Biochemist: The target is a PucR C-terminal helix-turn-helix domain-containing protein from Actinomycetes.

Target sequence: MYDTVARELLSPTHRELARTAEVFLDRAGQAGRAAAELGIHRQTLYYRLSRVEQLTKLDLDEGEDRLLLHMILKASRL

Starting minibinder: SRKELVEEVLEIARELHKEFGPTKQDFNKFKEIVLELAKDPSLSLVDLFTIAHYRAKKEMKELRKAGLAQDD

This is the structural model for those sequences.
Amino acid sequence: MYDTVARELLSPTHRELARTAEVFLDRAGQAGRAAAELGIHRQTLYYRLSRVEQLTKLDLDEGEDRLLLHMILKASRL
Amino acid sequence: SRKELVEEVLEIARELHKEFGPTKQDFNKFKEIVLELAKDPSLSLVDLFTIAHYRAKKEMKELRKAGLAQDD
């Protein structure tokens, strides 16, 4: 029963949401730095992250979920 | 090797998440399962990490119910 938790997020349809999540996690959750790197307002960043949580069913306030999401985003590019 | 790559990715990810990531015990359980699953070359890395995540969560939940886990 291991549906890939990020399968929908990793699809080409959601490429920008996946990039947004990866940048946010690369910046250790520092929203200001992530938004600046992405060239978007913080408000847009938070909206996209809520969409990421909806698509993955992960809670980005939980450390295990943040780690998993970060690792599968990196692994998907290998 | 694949195991060496997985170990390197795990250590980098732990360092990036040390302030806001899993507890030490949760991470160690996850890492244990990742390294065991990495022995199977047919598993993609995405599947491997996903399986390890849910197995580790289940095991840690059981340990916490038994009073054998620490939250730090």

Structural biologist: All structures and binding changes here are computed predictions, not laboratory measurements.

Biochemist: What does phenylalanine in place of the binder's His53 do?

Structural biologist: Predicted affinity decreases. His53, on helix 3, rests against the target's Glu64, Asp65 and Leu68. Phenylalanine trades Asp65 for the target's Leu67 and Met71, but the binder shifts and its His17 loses a hydrogen bond to target His70. The added hydrophobic contact may not repay that rearrangement. The starting sequence remains the working design.

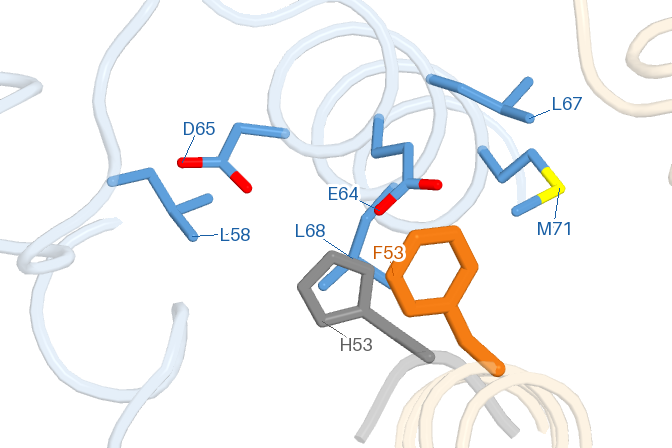
Phenylalanine (orange) in place of His53 (gray), with target residues including Glu64, Leu68 and Met71 in blue. Each close-up shows one of several predicted models, with close polar atoms joined by dashes; the text counts only contacts that most of the models share.

Biochemist: And phenylalanine in place of Leu16?

Structural biologist: This mutant underperforms in silico. Leu16, on helix 1, lies against target His70, whereas the mutant cannot be placed reliably on the target. A rigid ring may be too bulky there, and leucine stays.

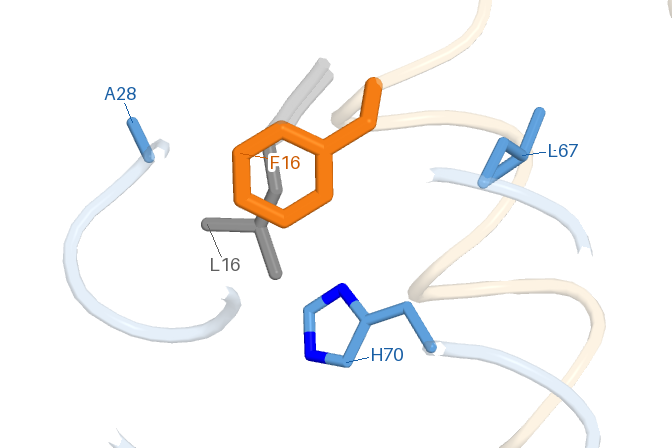
Phenylalanine in place of Leu16, with the target's Ala28, Leu67 and His70.

Biochemist: What about phenylalanine in place of Arg55?

Structural biologist: Predicted affinity is lower. Arg55, on helix 3, has no consistent target partner, yet the binding mode becomes uncertain without it. The contacts don't explain this. Arginine is kept.

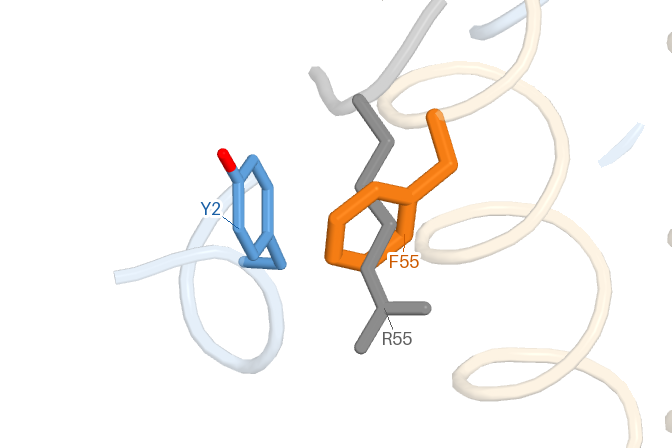
Phenylalanine in place of Arg55, with target Tyr2.

Biochemist: How does lysine in place of Leu45 fare?

Structural biologist: It is predicted to destabilize the complex severely. Leu45, on helix 3, touches target Ala75, and with lysine no dependable arrangement emerges. A charge is probably costly on this nonpolar patch, so the mutation is dropped.

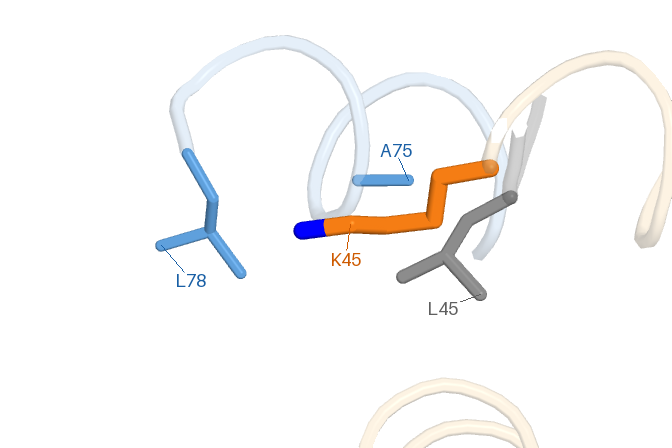
Lysine in place of Leu45, with the target's Ala75 and Leu78.

Biochemist: And leucine in place of Pro22?

Structural biologist: Predicted affinity decreases sharply. Pro22, in the loop after helix 1, meets the target's Gly63, Glu64 and Leu67, while the mutant's position is unclear. A branched, wholly nonpolar side chain may suit this partly acidic spot poorly. The working design is unchanged.

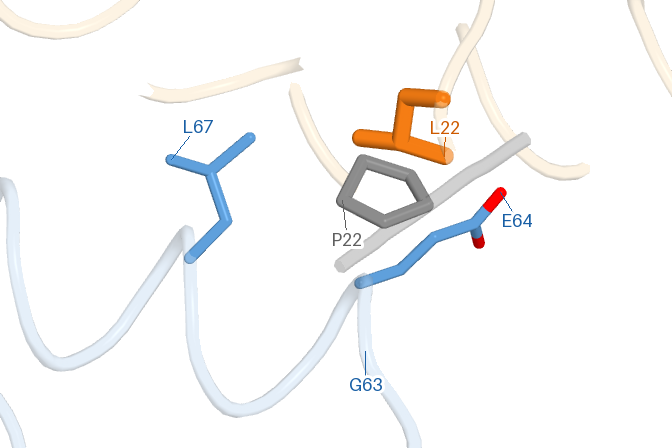
Leucine in place of Pro22, with the target's Gly63, Glu64 and Leu67.

Biochemist: What happens with phenylalanine in place of Val34?

Structural biologist: It underperforms badly in silico. Val34, on helix 2, makes no regular contact with the target, and the mutant yields no trustworthy complex. The larger ring might disturb the binder's own helix packing. Valine stays.

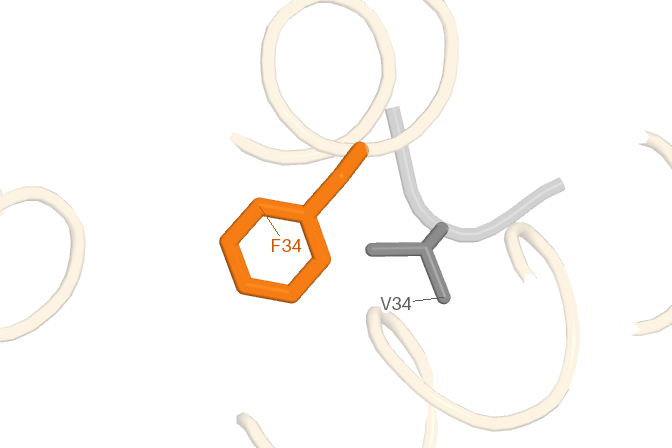
Phenylalanine in place of Val34, with no target residue near enough to draw.

Biochemist: And arginine in place of His17?

Structural biologist: Predicted affinity is far lower. His17, on helix 1, sits against the target's Arg66, Leu67 and His70 and hydrogen-bonds to that histidine. The mutant has no reliable placement, perhaps because a long, positive side chain fits poorly beside target Arg66. It is set aside.

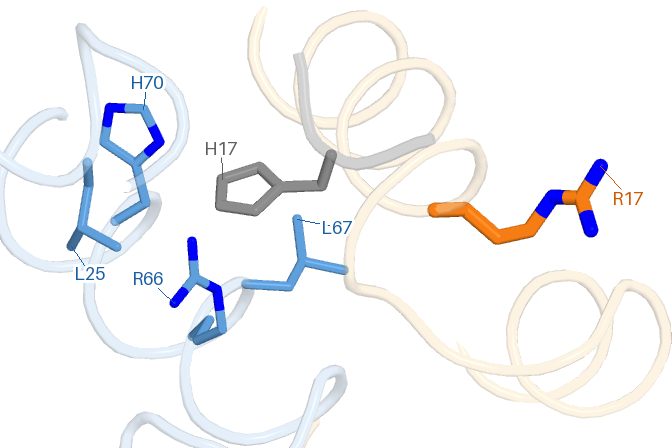
Arginine in place of His17, overlaid on the earlier pose, with the target's Arg66, Leu67 and His70.

Biochemist: What does glutamate in place of Asp47 do?

Structural biologist: Predicted affinity increases. The mutation keeps the charge and adds a methylene at this helix 3 position. Neither residue consistently touches the target in this comparison, so the contacts offer no explanation. Glu47 enters the working design.

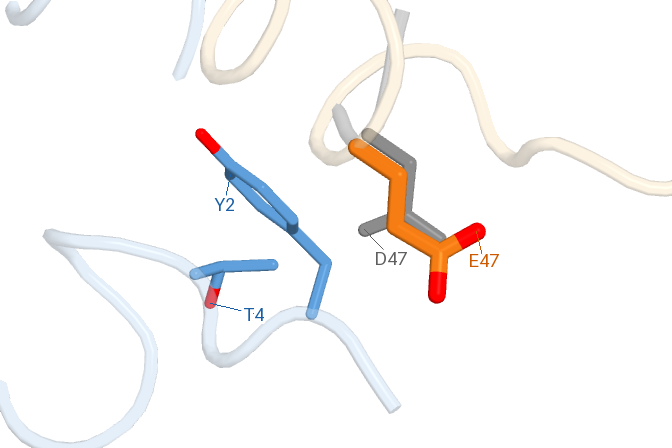
Glutamate in place of Asp47, with the target's Tyr2 and Thr4.

Biochemist: How about tyrosine in place of Phe20?

Structural biologist: Predicted affinity is about the same. Phe20, on helix 1, only grazes target Gly63. Tyrosine makes a backbone hydrogen bond with target Arg66, which apparently adds little in this setting. The mutation is not adopted here.

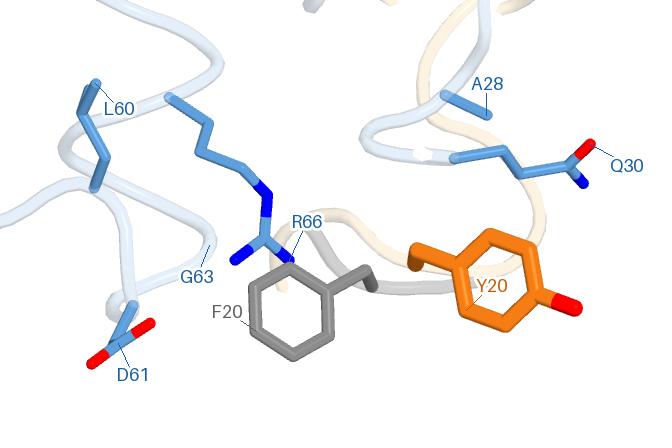
Tyrosine in place of Phe20, with target residues including Gly63 and Arg66.

Biochemist: And phenylalanine in place of His17?

Structural biologist: It is predicted to destabilize the complex. The ring keeps target Leu67 but gives up target Arg66 and the hydrogen bond to target His70. Helix 1 gains contacts near the target's C-terminus, while binder Pro22 leaves the target's Glu64 and Leu67. The losses seem to outweigh the gains, and histidine stays.

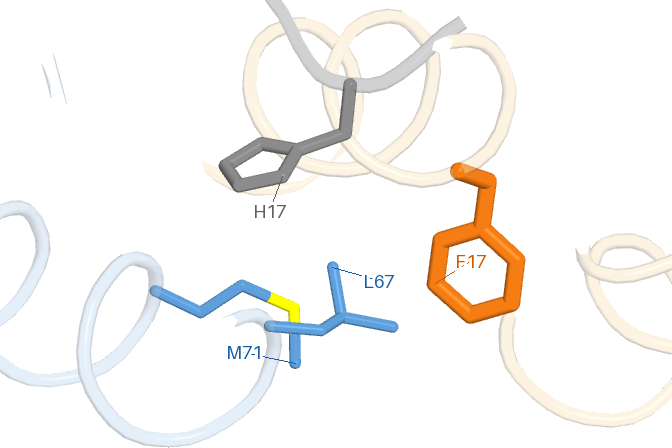
Phenylalanine in place of His17, with the target's Leu67 and Met71 and the old binder overlaid on the new pose.

Biochemist: What about lysine in place of Pro22?

Structural biologist: This mutant outperforms the working design in silico. Proline simply rests on the target's Glu64 and Leu67. Lysine keeps the leucine contact and forms a salt bridge with the glutamate, so its hydrocarbon stem and charged tip plausibly suit both surfaces, as leucine at this position could not. Binder Glu8 and Val9 also reach target Leu78, although binder His17 loses its hydrogen bond. Lys22 is carried forward.

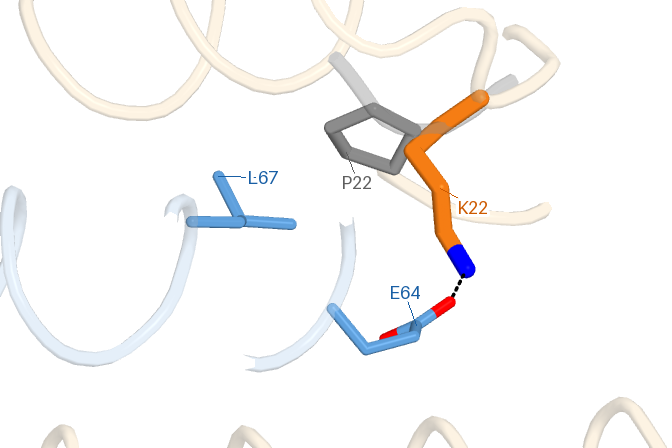
Lysine in place of Pro22, with the target's Glu64 and Leu67 and the old binder overlaid on the new pose.

Biochemist: And tyrosine in place of Lys57?

Structural biologist: Predicted affinity hardly moves. Either side chain leans from helix 3 onto target Glu64, suggesting that this contact does not need a positive charge. Lysine remains.

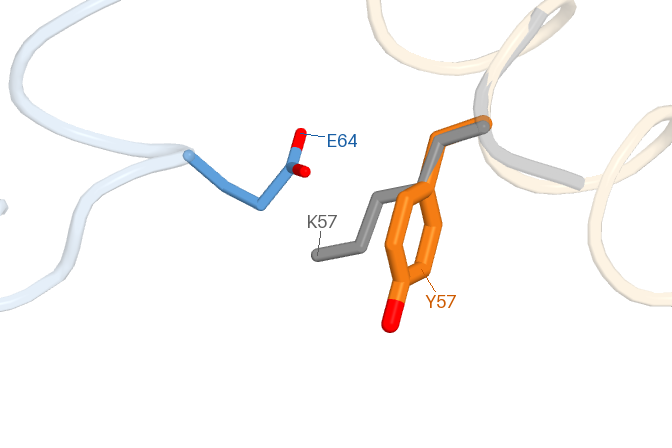
Tyrosine in place of Lys57, with target Glu64.

Biochemist: What does isoleucine in place of Tyr54 do?

Structural biologist: It performs comparably in silico. Tyr54, on helix 3, touches the target's Tyr2 and Leu68. Isoleucine holds neither, and binder Thr50 also loses target Tyr2, so these contacts appear dispensable. The working design keeps tyrosine.

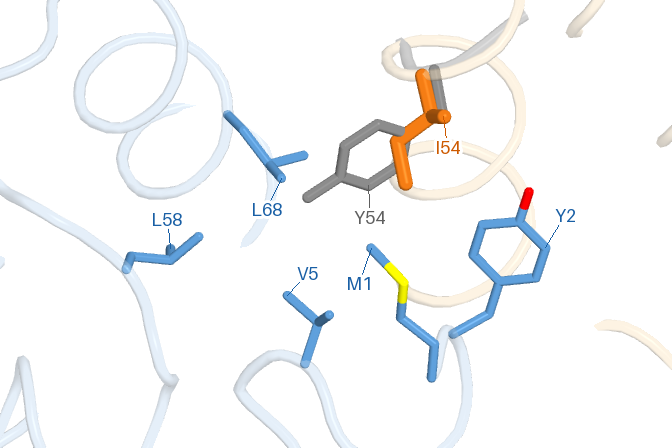
Isoleucine in place of Tyr54, with target residues including Tyr2, Val5 and Leu68.

Biochemist: And isoleucine in place of His53?

Structural biologist: Predicted affinity decreases. In the working design, His53 hydrogen-bonds to the backbone of target Glu64 and contacts the target's Leu67, Leu68 and Met71. Isoleucine loses that bond and the methionine contact, and the binder shifts, rearranging helix 1's contacts. Phenylalanine also moves the binder, so histidine's polar ring may help set its position. His53 stays.

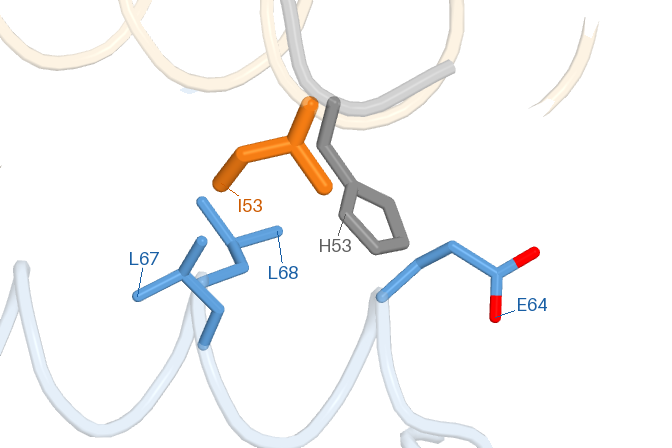
Isoleucine in place of His53, with the target's Glu64, Leu67 and Leu68 and the old binder overlaid on the new pose.

Biochemist: How does tyrosine in place of Phe20 fare in the current working design?

Structural biologist: Predicted affinity is much higher. Phe20 now lies against the target's Gly63, Arg66 and Leu67. Tyrosine keeps the arginine and leucine contacts and adds a hydrogen bond to target His70, presumably through its hydroxyl. Only Lys22 distinguishes this background from the one where the same mutation is neutral, so the altered loop probably positions the ring to make that bond. Tyr20 joins the working design.

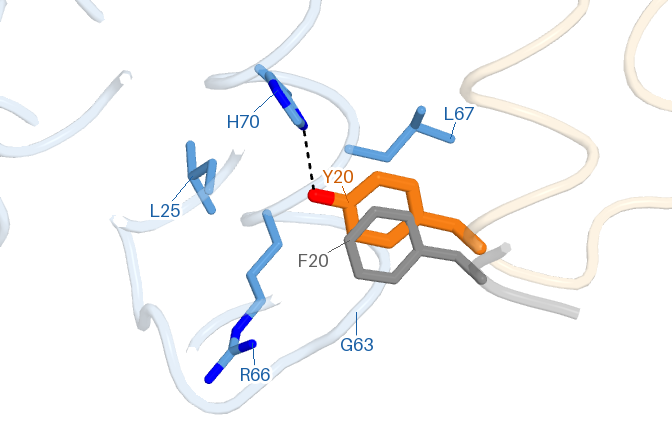
Tyrosine in place of Phe20, with target residues including Arg66, Leu67 and His70.

Biochemist: And phenylalanine in place of His17 on this background?

Structural biologist: Predicted affinity is essentially unchanged. Both rings contact the target's Leu67 and Met71, though the mutant sheds a little packing elsewhere. His17 no longer has a hydrogen bond to lose, which may be why phenylalanine is now tolerated. Histidine is retained.

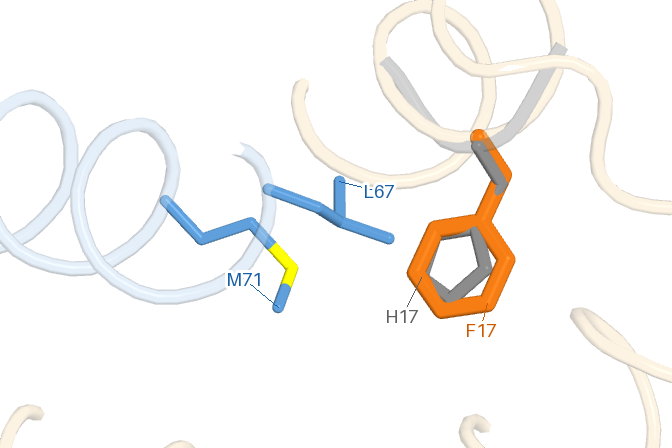
Phenylalanine in place of His17, with the target's Leu67 and Met71.

Biochemist: What about arginine in place of Val46?

Structural biologist: It roughly ties the working design in silico. Val46, on helix 3, nestles against the target's Leu10, Ile72 and Ser76. Arginine keeps the isoleucine contact and forms a salt bridge with target Asp3, but approaches the like-charged target Arg7, which loses its salt bridge to binder Glu47. These effects may cancel. Valine stays.

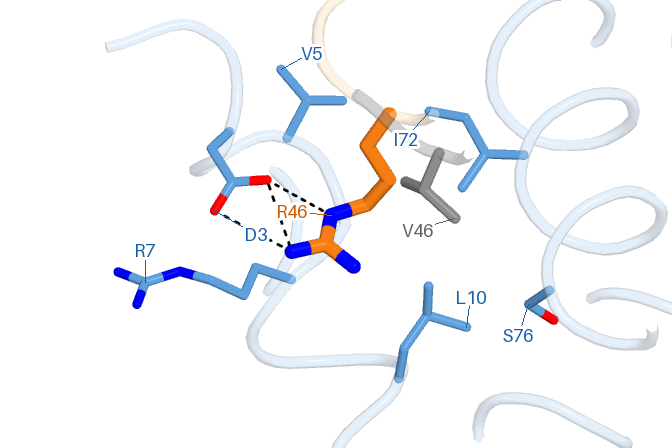
Arginine in place of Val46, with target residues including Asp3, Arg7 and Ile72.

Biochemist: And valine in place of Phe49?

Structural biologist: It is predicted to stabilize the complex. Despite its size, Phe49 on helix 3 only brushes the target's Leu68 and Ala75. Valine settles against target Met71, while binder Leu45 reaches target Leu78 and binder Val46 reaches target Ala75. Some helix 1 contacts and binder Glu47's salt bridge disappear, but the smaller residue may let helix 3 seat more closely. Val49 is carried forward.

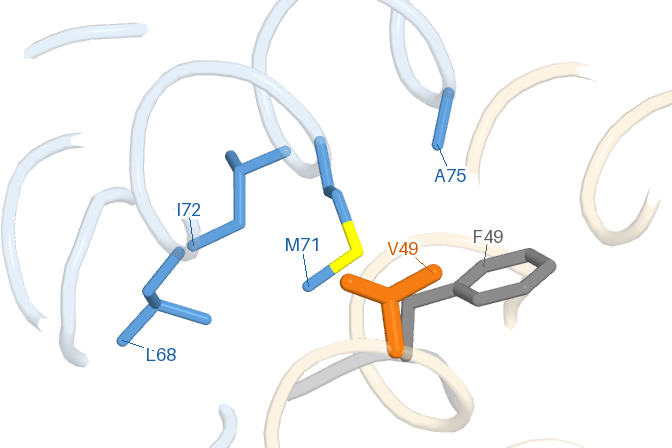
Valine in place of Phe49, with the target's Leu68, Met71, Ile72 and Ala75.

Biochemist: What does arginine in place of Ile51 do?

Structural biologist: Predicted affinity stays about level. This helix 3 position exchanges packing against target Tyr2 for a salt bridge with target Asp3. That may be an even trade, since charged groups must shed water to pair. Isoleucine remains.

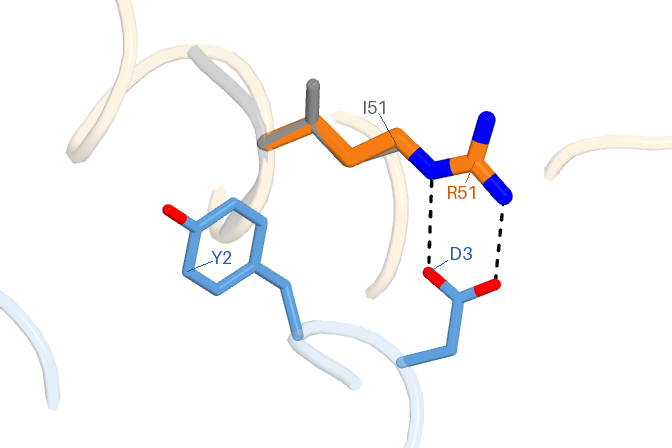
Arginine in place of Ile51, with the target's Tyr2 and Asp3.

Biochemist: Which design comes out best overall?

Structural biologist: The one combining Tyr20, Lys22, Glu47 and Val49. Its predicted affinity is far higher than the starting design's, and its interface is modelled with confidence.

Final sequence: SRKELVEEVLEIARELHKEYGKTKQDFNKFKEIVLELAKDPSLSLVELVTIAHYRAKKEMKELRKAGLAQDD

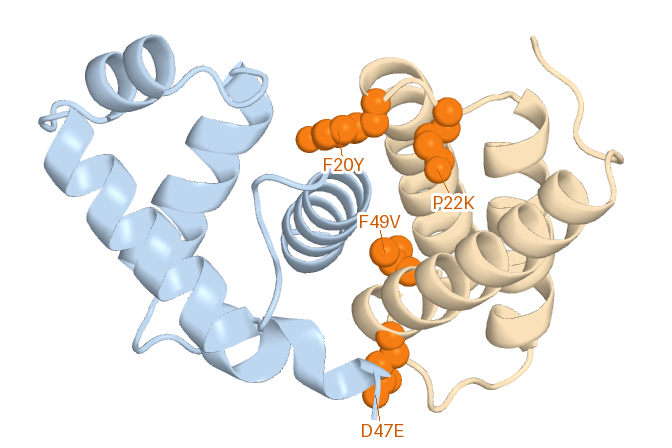
The whole final complex, with the target pale blue, the binder pale orange and side chains that differ from the start as orange spheres.

Biochemist: So what does this target want from a binder?

Structural biologist: The predictions favor nonpolar coverage of the target's Leu67, Leu68, Met71, Ile72, Ala75 and Leu78. On the binder, that calls for aliphatic side chains at Leu16, Leu45 and Val49, supported by Val46 and the rings of His17 and Phe30. They also favor well-placed polar partners: Tyr20 hydrogen-bonding to target His70, Lys22 pairing with target Glu64, and His53 bonding to that glutamate's backbone. Glutamate is preferred to aspartate at binder position 47 for unclear reasons, while positions 46, 51, 54 and 57 tolerate the replacements tried.

In the binder, the predictions argue against positive charge at 17 or 45, leucine at 22, purely hydrophobic replacements for His53, and phenylalanine at 16, 34, 49 or 55. An extra salt bridge brings no predicted gain in the mutants that give up packing for it. Context matters too: tyrosine at 20 raises predicted affinity only with Lys22 present, so the predictions favor keeping them together.